# Editing a minibinder against a general stress protein

The target was a general stress protein from Nitriliruptoria, or possibly one domain of it: MSDDARTLDEVLEGERIAMLVTPDQRARPMAILDHEGVRLWFLTNRGAEWVDELATPTPMTVAISDPQDATFVSLTGTARTSSDRALIGRLWSPSLEAWFDGPDDPDVVALEVEVIEGEYWDGPGTGVGRTLRGLAGALTGEGRRTMGEQGDVTT

The starting design was an 86-residue minibinder: SEEERFKRFFISMLKHPSLTEEQKAKIFLAYLAFLQKGSPIPPPADFDYDPEDLKLDSPASAETLAKLMGISEEKAEELLEKAKSQ

This is the structural model for those sequences.
């Protein structure tokens, strides 16, 4: 066990923008509004076409970059939406009033990503990524690489 | 500015170690859509775009992608054509 391996919460300290990549390989940027354990949360518009395609659960890749410190994170997991108004209220930021009529706007939906596996790169260079500690897929990191040889990753 | 931070974020994604060339080409198209349409910073409800609606100068776009990814312009053109058709 590597004592220097970081958890998801540790690599996500601070405010992060992520690229959400759906199985069709299309990508969109979204701010990470909260994270805890293996979960990330976003708010988005339920009327967007790509959100409508998020049948529960949908495979999701989450790519994170901080160009200031050359940190990269790659996460795989599953996504689902929630119209839970208490959750949306907790995630709400006043900056979202540019797009929505408030946390009770019926178009606002929460997007939750449950992370199964992840890697990160700390610092300059292109070294081999380190596996995030404390995820369900950490024991199967070798399995993901094997599945990658077959071009199929399902974690 | 938030716009400049967002541009740097997009460009840095083209160097992301775990993304495939296909994914990076899709991200580059999203970046071009951002530049053309002035999408709001997340959560953009309508950031998703139809690649056929983008006004691409294909040679200039391929040259830019090639420079950013460190690949040939011919390869960048192939990636962009595949990304647009998907």
């Amino acid at each position: 066990m590597s004592d220097d391996a970081r958890t998801l919460d540790e690599v996500l300290e601070g405010e992060r923008i992520a690229m959400l990549v759906t199985p069709d390989q299309r990508a969109r940027p979204m701010a990470i509004l909260d994270h805890e354990g293996v979960r990330l949360w976003f708010l988005t518009n339920r009327g967007a076409e790509w959100v409508d395609e998020l049948a529960t659960p949908t495979p999701m890749t989450v790519a994170i970059s901080d160009p200031q410190d050359a940190t990269f994170v790659s996460l795989t997991g599953t996504a689902r939406t929630s119209s839970d108004r208490a959750l949306i209220g907790r995630l709400w930021s006043p900056s979202l009033e540019a797009w929505f009529d408030g946390p009770d706007d019926p178009d606002v939906v929460a997007l939750e990503v449950e992370v199964i596996e992840g890697e990160y790169w700390d610092g300059p260079g292109t070294g081999v990524g380190r596996t995030l500690r404390g995820l369900a897929g950490a024991l199967t990191g070798e399995g993901r690489r094997t599945m990658g040889e077959q071009g199929d990753v399902t974690t | 500015s938030e716009e400049e931070r967002f541009k740097r974020f997009f460009i840095s994604m083209l160097k992301h170690p775990s993304l495939t060339e296909e994914q990076k080409a899709k991200i580059f198209l999203a970046y071009l859509a951002f530049l053309q349409k002035g999408s709001p910073i997340p959560p953009p409800a309508d950031f998703d775009y139809d690649p056929e609606d983008l006004k691409l100068d294909s040679p200039a776009s391929a040259e830019t992608l090639a420079k950013l990814m460190g690949i040939s312009e011919e390869k960048a053109e192939e990636l962009l054509e595949k990304a647009k058709s998907q």

The site lay mainly on the target's strands. The binder's first helix covered target Ile17, Met19, Ala63 and Ser65, and the following loop reached Phe72, Ser74 and Trp121. Its second helix met target Gln25 to Ala27, and a later loop ran past Arg28, Pro29, Trp50 and Trp99. All structures and effects of edits were computed, not measured.

## Trial 1: S12Q, S18M, D48W

In silico, the S12Q, S18M, D48W variant's affinity declined sharply relative to the starting design, which remained the current lead. Binder Ser12 and loop residue Ser18 had hydrogen-bonded to target Ser65 and Ser74, while binder Asp48 had formed salt bridges with target Arg26 and Arg28. Larger side chains may have disrupted these polar pairings, but the variant could not be placed reliably.

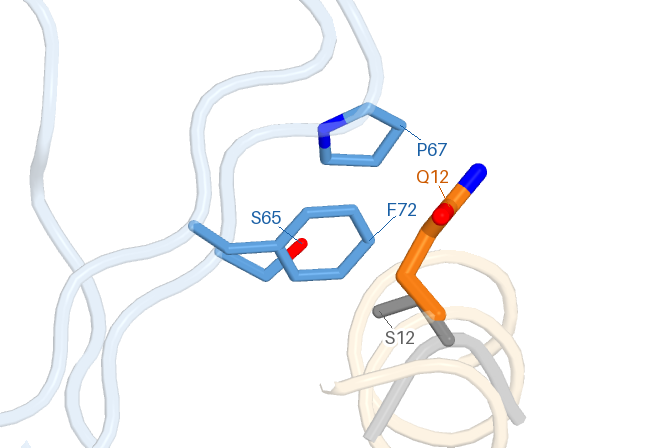
S12Q beside target Ser65, Pro67 and Phe72, with the old side chain gray, the new one orange and target residues blue. In every panel, a dashed line is a polar contact in that particular model; a bond that most other predictions lack is treated as absent in the text.

## Trial 2: H16D

The edit was H16D, and the binder's predicted hold became far looser. Binder His16, in the loop after helix 1, had rested against target Ala63, Phe72 and Ser74 and hydrogen-bonded to the backbone of Ile64 and Val73. No dependable binding arrangement remained. Aspartate is shorter, lacks a ring and cannot donate side-chain hydrogen bonds when charged, so it probably could not fill either role.

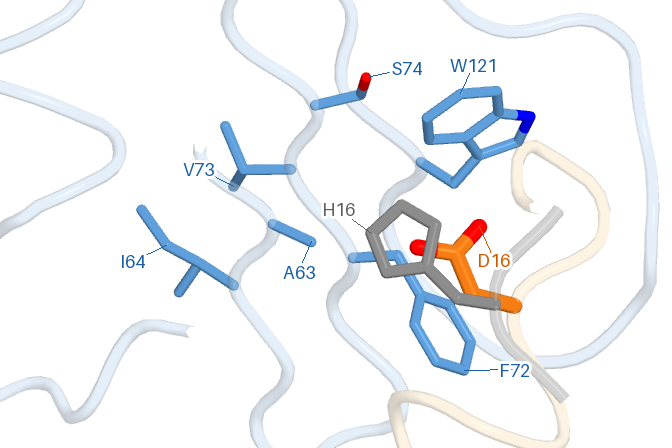
H16D, laid onto the earlier pose, with target Ile64, Phe72, Val73 and Ser74.

## Trial 3: F9W, M13L, H16Y

The F9W, M13L and H16Y edits greatly reduced predicted affinity. On helix 1, binder Phe9 had covered target Ile17, Ala18 and Met19, while binder Met13 lay across target Met19 and Ala63 to Ser65. The variant's placement was uncertain. Since the ringed and hydrophobic residues kept their general character, exact shape may have mattered, although no single edit could be blamed.

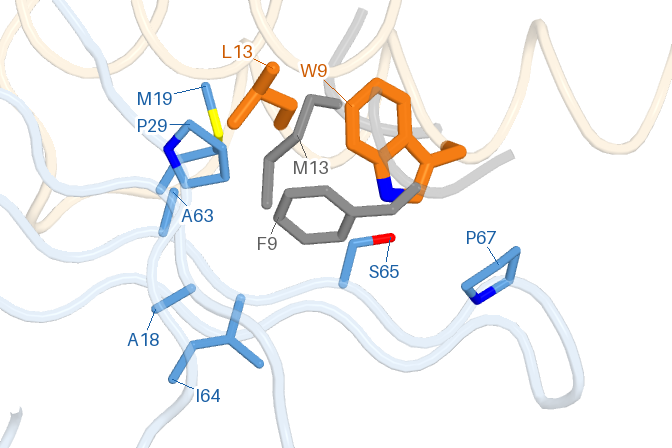
F9W and M13L, laid onto the earlier pose, with target Ala18, Met19, Ala63 and Ser65.

## Trial 4: R5V

Put simply, R5V was predicted to leave the binder sticking about as before, and it was not kept. Binder Arg5, on helix 1, had only grazed target Glu15, and valine only grazed target Arg16. A new salt bridge from binder Glu2 to that arginine brought no evident benefit, nor did a contact between binder Pro51 and target Arg26.

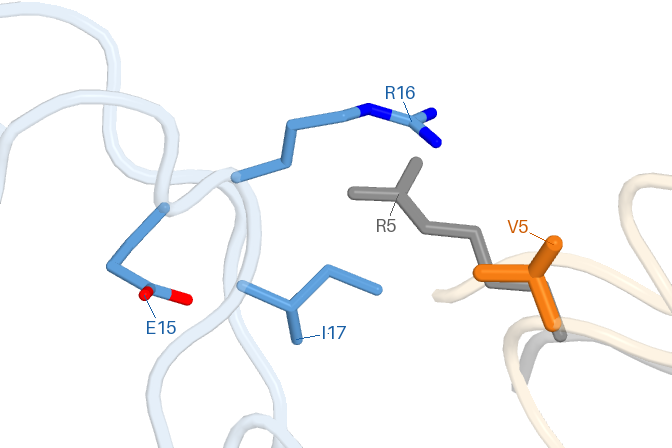
R5V beside target Glu15, Arg16 and Ile17.

## Trial 5: R5K

Relative to the current lead, R5K made the modelled interaction neither stronger nor weaker, and it was set aside. Lysine preserved the positive charge but made no lasting target contact. With arginine, valine and lysine performing alike, binder position 5 appeared peripheral.

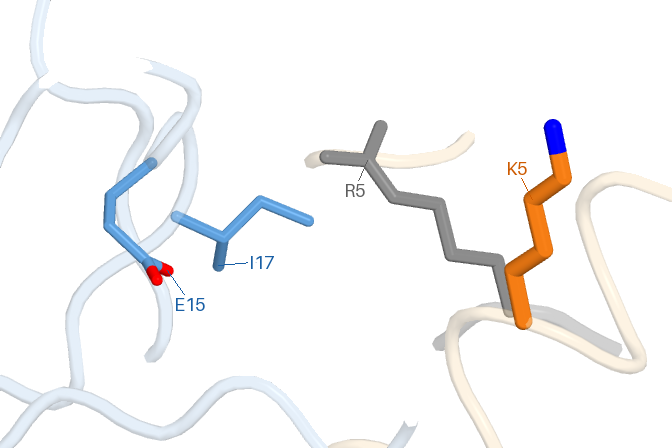
R5K beside target Glu15 and Ile17.

## Trial 6: F9Y, M13T, Q23R

With F9Y, M13T and Q23R installed, the design was predicted to be a far inferior binder and had no well-defined placement. The first two edits brought hydroxyl groups to the hydrophobic patch around target Met19, where burying them could be costly. The third replaced a helix 2 glutamine that had hydrogen-bonded to target Gln25. Any of these could have contributed.

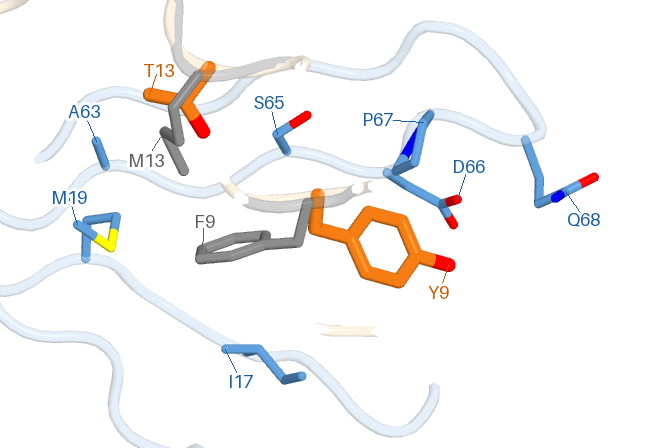
F9Y and M13T, laid onto the earlier pose, with target Ile17, Met19, Ala63 and Ser65.

## Trial 7: K26E, I41L, D48G

In silico, the K26E, I41L, D48G variant's affinity fell below the current lead's. On helix 2, binder Glu26 formed a salt bridge with target Arg26, where lysine had lain against Gln25 and Arg26. Binder loop position 41 went from brushing target Trp99 to resting on Ile17 and Pro29. However, binder Gly48 lost aspartate's salt bridges and its contact with target Trp50, which may have outweighed those gains.

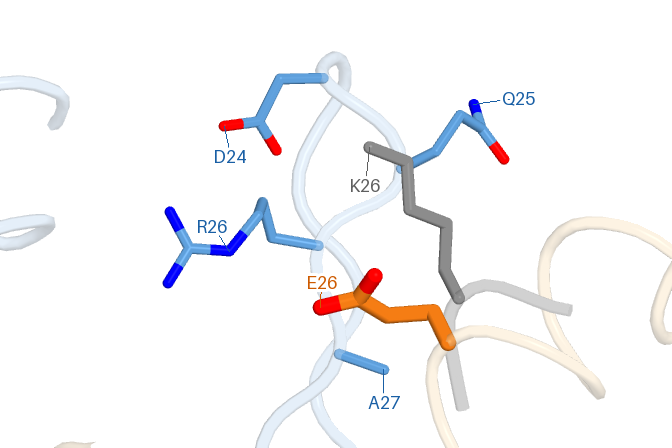
K26E beside target Asp24, Gln25, Arg26 and Ala27.

## Trial 8: R8A, S18A, A45G

The edits were R8A, S18A and A45G, and the predicted hold tightened, making this the current lead. Binder Ala8 largely withdrew from target Pro67, and binder Ala18 stayed against target Trp121 without serine's hydrogen bond.

Binder Gly45 made a backbone hydrogen bond to target Trp50, where alanine had made no stable contact. Its neighbours Pro44 and Asp46 engaged target Phe100 and Asn45, respectively, while binder Pro40 left target Trp99. Glycine's flexibility may have let this loop settle, though its effect was not isolated.

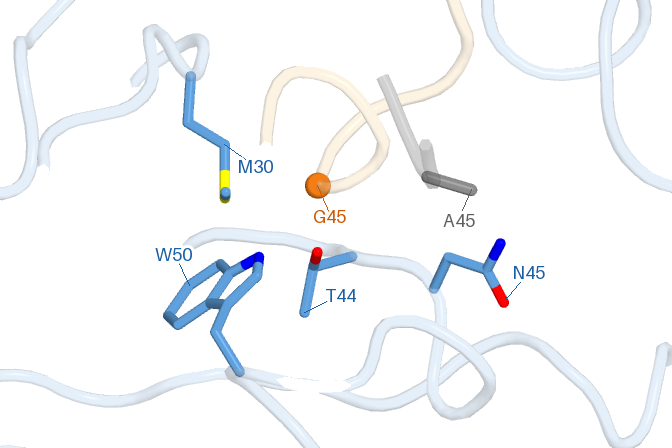
A45G with target Met30, Thr44, Asn45 and Trp50.

## Trial 9: F9M, M13L, H16N

The F9M, M13L and H16N edits greatly reduced computed affinity and left the binder's position unresolved. Binder position 9 lost the ring covering target Ile17 to Met19 and Pro29, and position 13 became branched beside target Ala63. Asparagine could in principle replace some of binder His16's hydrogen bonding, but not its ring against target Phe72. Again, shape was a plausible cause.

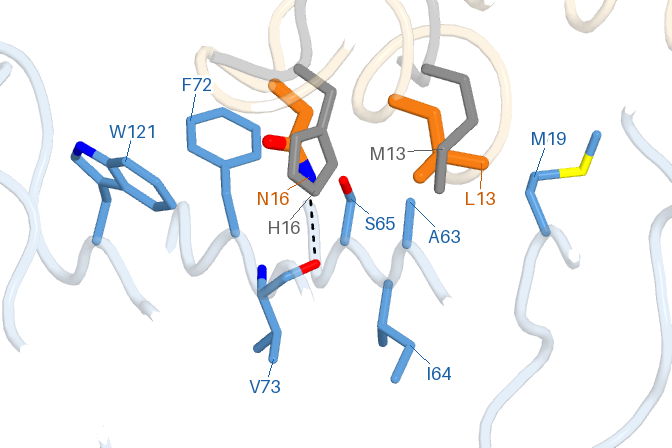
H16N and M13L with target Met19, Ala63, Ile64, Phe72 and Val73.

## Trial 10: F10K, P44A, F47T

Put simply, F10K, P44A and F47T were predicted to make the binder stick far less tightly. Binder Phe10, on helix 1, had covered target Met19 and Pro29, which lysine scarcely reached. In the loop, binder Thr47 lost phenylalanine's contact with target Pro29. Binder Ala44 gave up proline's hydrophobic contacts around target Trp99 and its backbone hydrogen bonds to Thr44 and Asn45. These combined losses probably explained the drop.

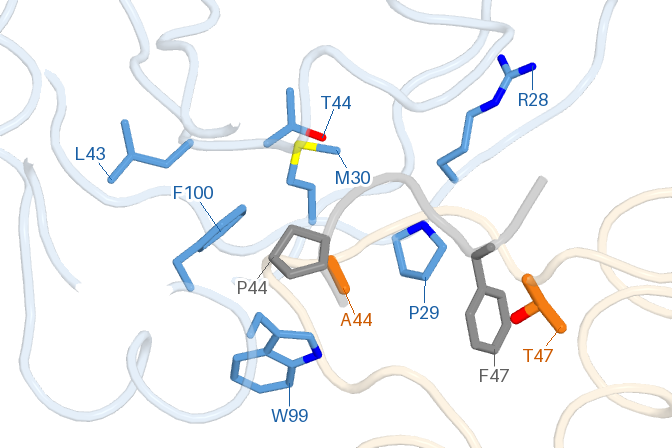
P44A and F47T with target Arg28, Pro29, Thr44, Trp99 and Phe100.

## Trial 11: F9W, Q23E, P43L

Relative to the current lead, F9W, Q23E and P43L made the predicted interaction weaker. Binder Trp9 kept phenylalanine's contacts and added a hydrogen bond to the backbone of target Ser65, while binder Leu43 lay against target Trp99 as proline had. Binder Glu23, however, lost glutamine's hydrogen bond to target Gln25 and drew back from Val21. Binder Asp46 and Asp48 also lost their links to target Asn45 and Arg28, so the cause remained ambiguous.

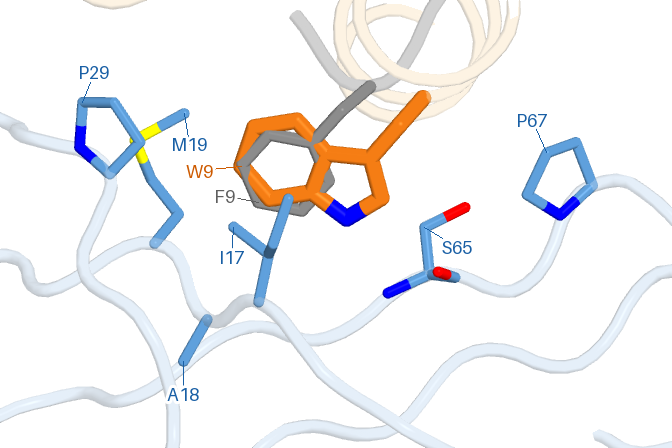
F9W with target Ile17, Ala18, Met19, Pro29 and Ser65.

## Trial 12: K26I, P44N, A83I

With K26I, P44N and A83I installed, the design was predicted to be a superior binder and became the current lead. Binder Ile26 traded lysine's hydrogen bond to the backbone of target Asp24 for contact extending to Ala27, and binder Tyr49 gained a hydrogen bond to that alanine's backbone. Isoleucine may have suited this stretch by avoiding a positive charge beside target Arg26.

Binder Asn44 kept the backbone hydrogen bond to target Thr44 but shed proline's hydrophobic contacts, so these were apparently dispensable here. Binder position 83, on helix 4, stayed away from the interface.

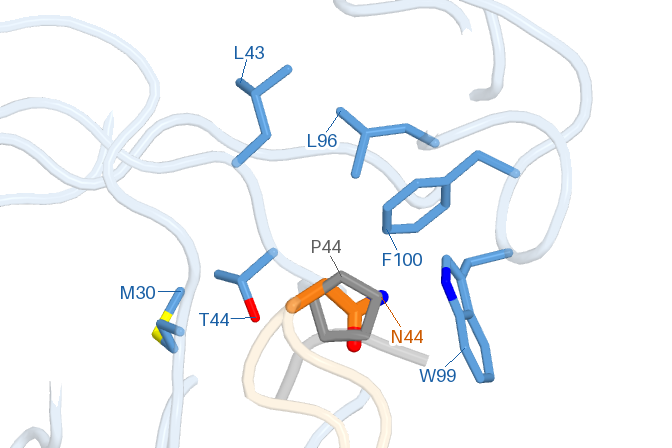
P44N with target Thr44, Leu96, Trp99 and Phe100.

## Trial 13: P43L

In silico, the P43L variant's affinity improved over the current lead, which it replaced. Proline had only skimmed target Pro29, Met30 and Trp99. Leucine settled against target Ile17 and Pro29, while binder Phe6 left Pro29, and its backbone hydrogen-bonded to that of target Ala31. Unlike proline, leucine has a backbone NH to donate, which may explain that bond.

In trial 11, the same edit had different companions and made neither the Ile17 and Pro29 contacts nor this bond. Its benefit may therefore have depended on the surrounding loop.

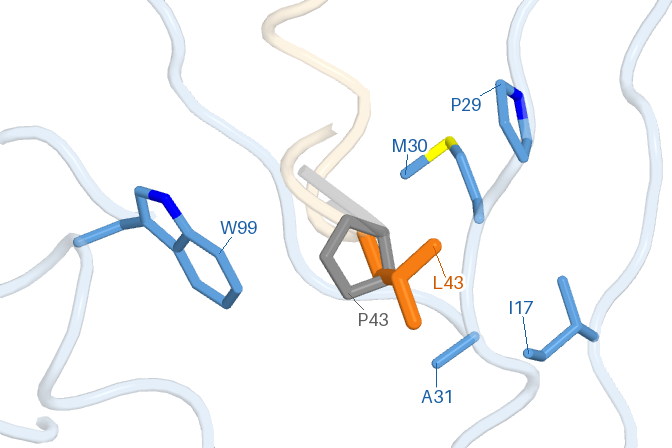
P43L with target Ile17, Pro29, Met30, Ala31 and Trp99.

## Trial 14: A18M, I27L, P42Q

The edits were A18M, I27L and P42Q, and the modelled hold became much looser. Binder Met18 reached beyond target Trp121 to Phe72, Glu119, Tyr120 and Gly129, so more contact did not guarantee a better prediction. On helix 2, binder Leu27 kept target Met19 but lost Val21, while binder Gln42 still lay against target Trp99. Binder Gln23 and Ile26 also lost contacts, suggesting that crowding at position 18 or the altered branching at 27 had shifted the helix.

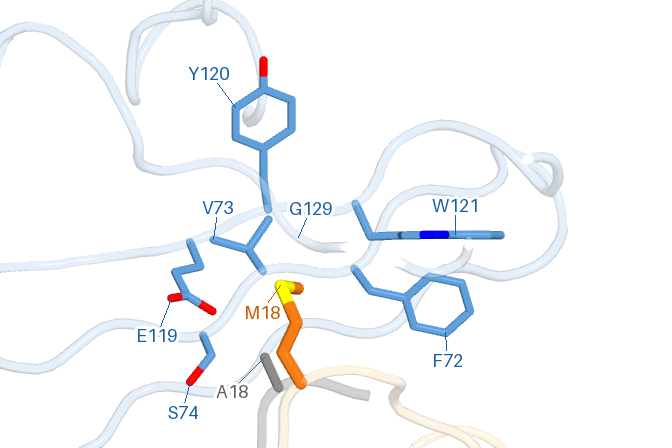
A18M with target Phe72, Glu119, Tyr120, Trp121 and Gly129.

## Trial 15: P17A, A18L, I27A

The P17A, A18L and I27A edits greatly reduced predicted affinity, leaving no trustworthy placement. Binder Pro17 had rested against target Phe72 and Trp121, and binder Ile27 against target Met19 and Val21. Alanines would probably cover both patches poorly, while leucine again put bulk at binder position 18.

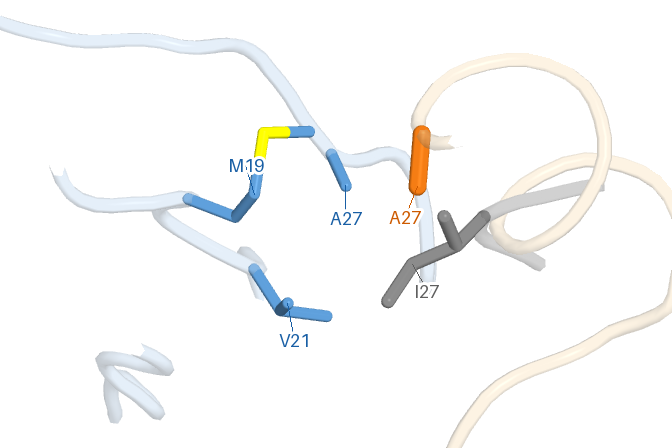
I27A with target Met19, Val21 and Ala27.

## Trial 16: A18G, L29V, Q86N

Put simply, A18G, L29V and Q86N were predicted to make the binder stick more tightly, and all were kept. Binder Gly18 exchanged alanine's contact with target Trp121 for a backbone hydrogen bond to Ser74, and binder His16 also settled against that serine. Removing the side chain may have let the loop approach more closely, although this was not tested alone.

Binder position 29, on helix 2, remained outside the interface, and terminal Asn86 lost glutamine's hydrogen bond to target Gln25. Binder Asp48 traded its salt bridge with target Arg26 for a hydrogen bond to the backbone of Glu49.

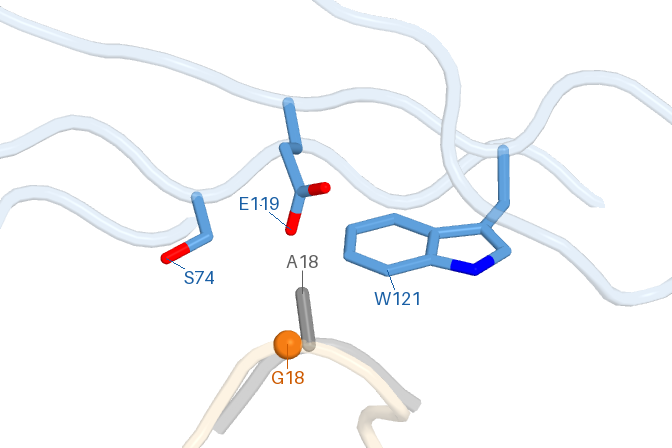
A18G with target Ser74, Glu119 and Trp121.

## What this target wants from a binder

The best design came from trial 16, with a confidently modelled interface and far better predicted binding than the start. It carried R8A, S18G, K26I, L29V, L43 from the P43L edit, P44N, A45G, A83I and Q86N.

Its sequence was: SEEERFKAFFISMLKHPGLTEEQKAIIFVAYLAFLQKGSPIPLNGDFDYDPEDLKLDSPASAETLAKLMGISEEKAEELLEKIKSN

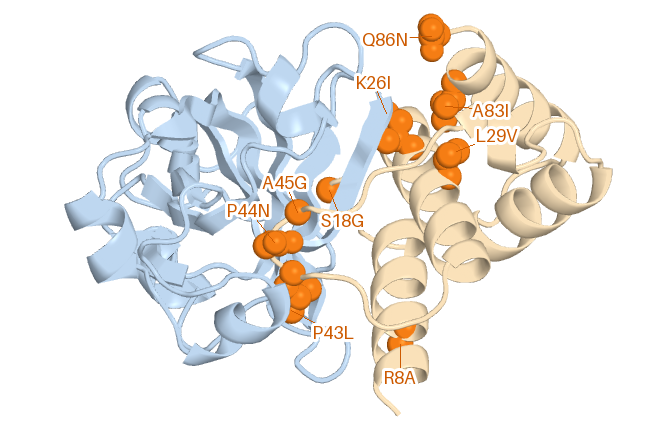
The final complex, with the target pale blue, the binder pale orange and side chains that differ from the start as orange spheres.

The predictions favored hydrophobic cover around target Met19, supplied by binder Phe9, Phe10, Met13 and Ile27, with Ile26 alongside against target Val21. They also favored binder His16, whose ring combined contact at target Phe72 with hydrogen bonds to the strand backbone. The best design kept binder Pro17 against the target's aromatic rings and Ser12 bonded to target Ser65, with a minimal side chain at binder position 18.

In the later loop, the predictions favored binder Leu43 against target Ile17 and Pro29, with backbone hydrogen bonds from binder positions 43 to 45 to target Ala31, Thr44 and Trp50. Binder Phe47 and Asp48 were retained, although the latter's salt bridges proved dispensable, and binder position 5 seemed tolerant.

The predictions argued against replacing binder His16, adding bulk at position 18, or putting smaller or polar residues over the Met19 patch. Only H16D and P43L were isolated as edits that changed predicted binding, so the other preferences rested on combinations.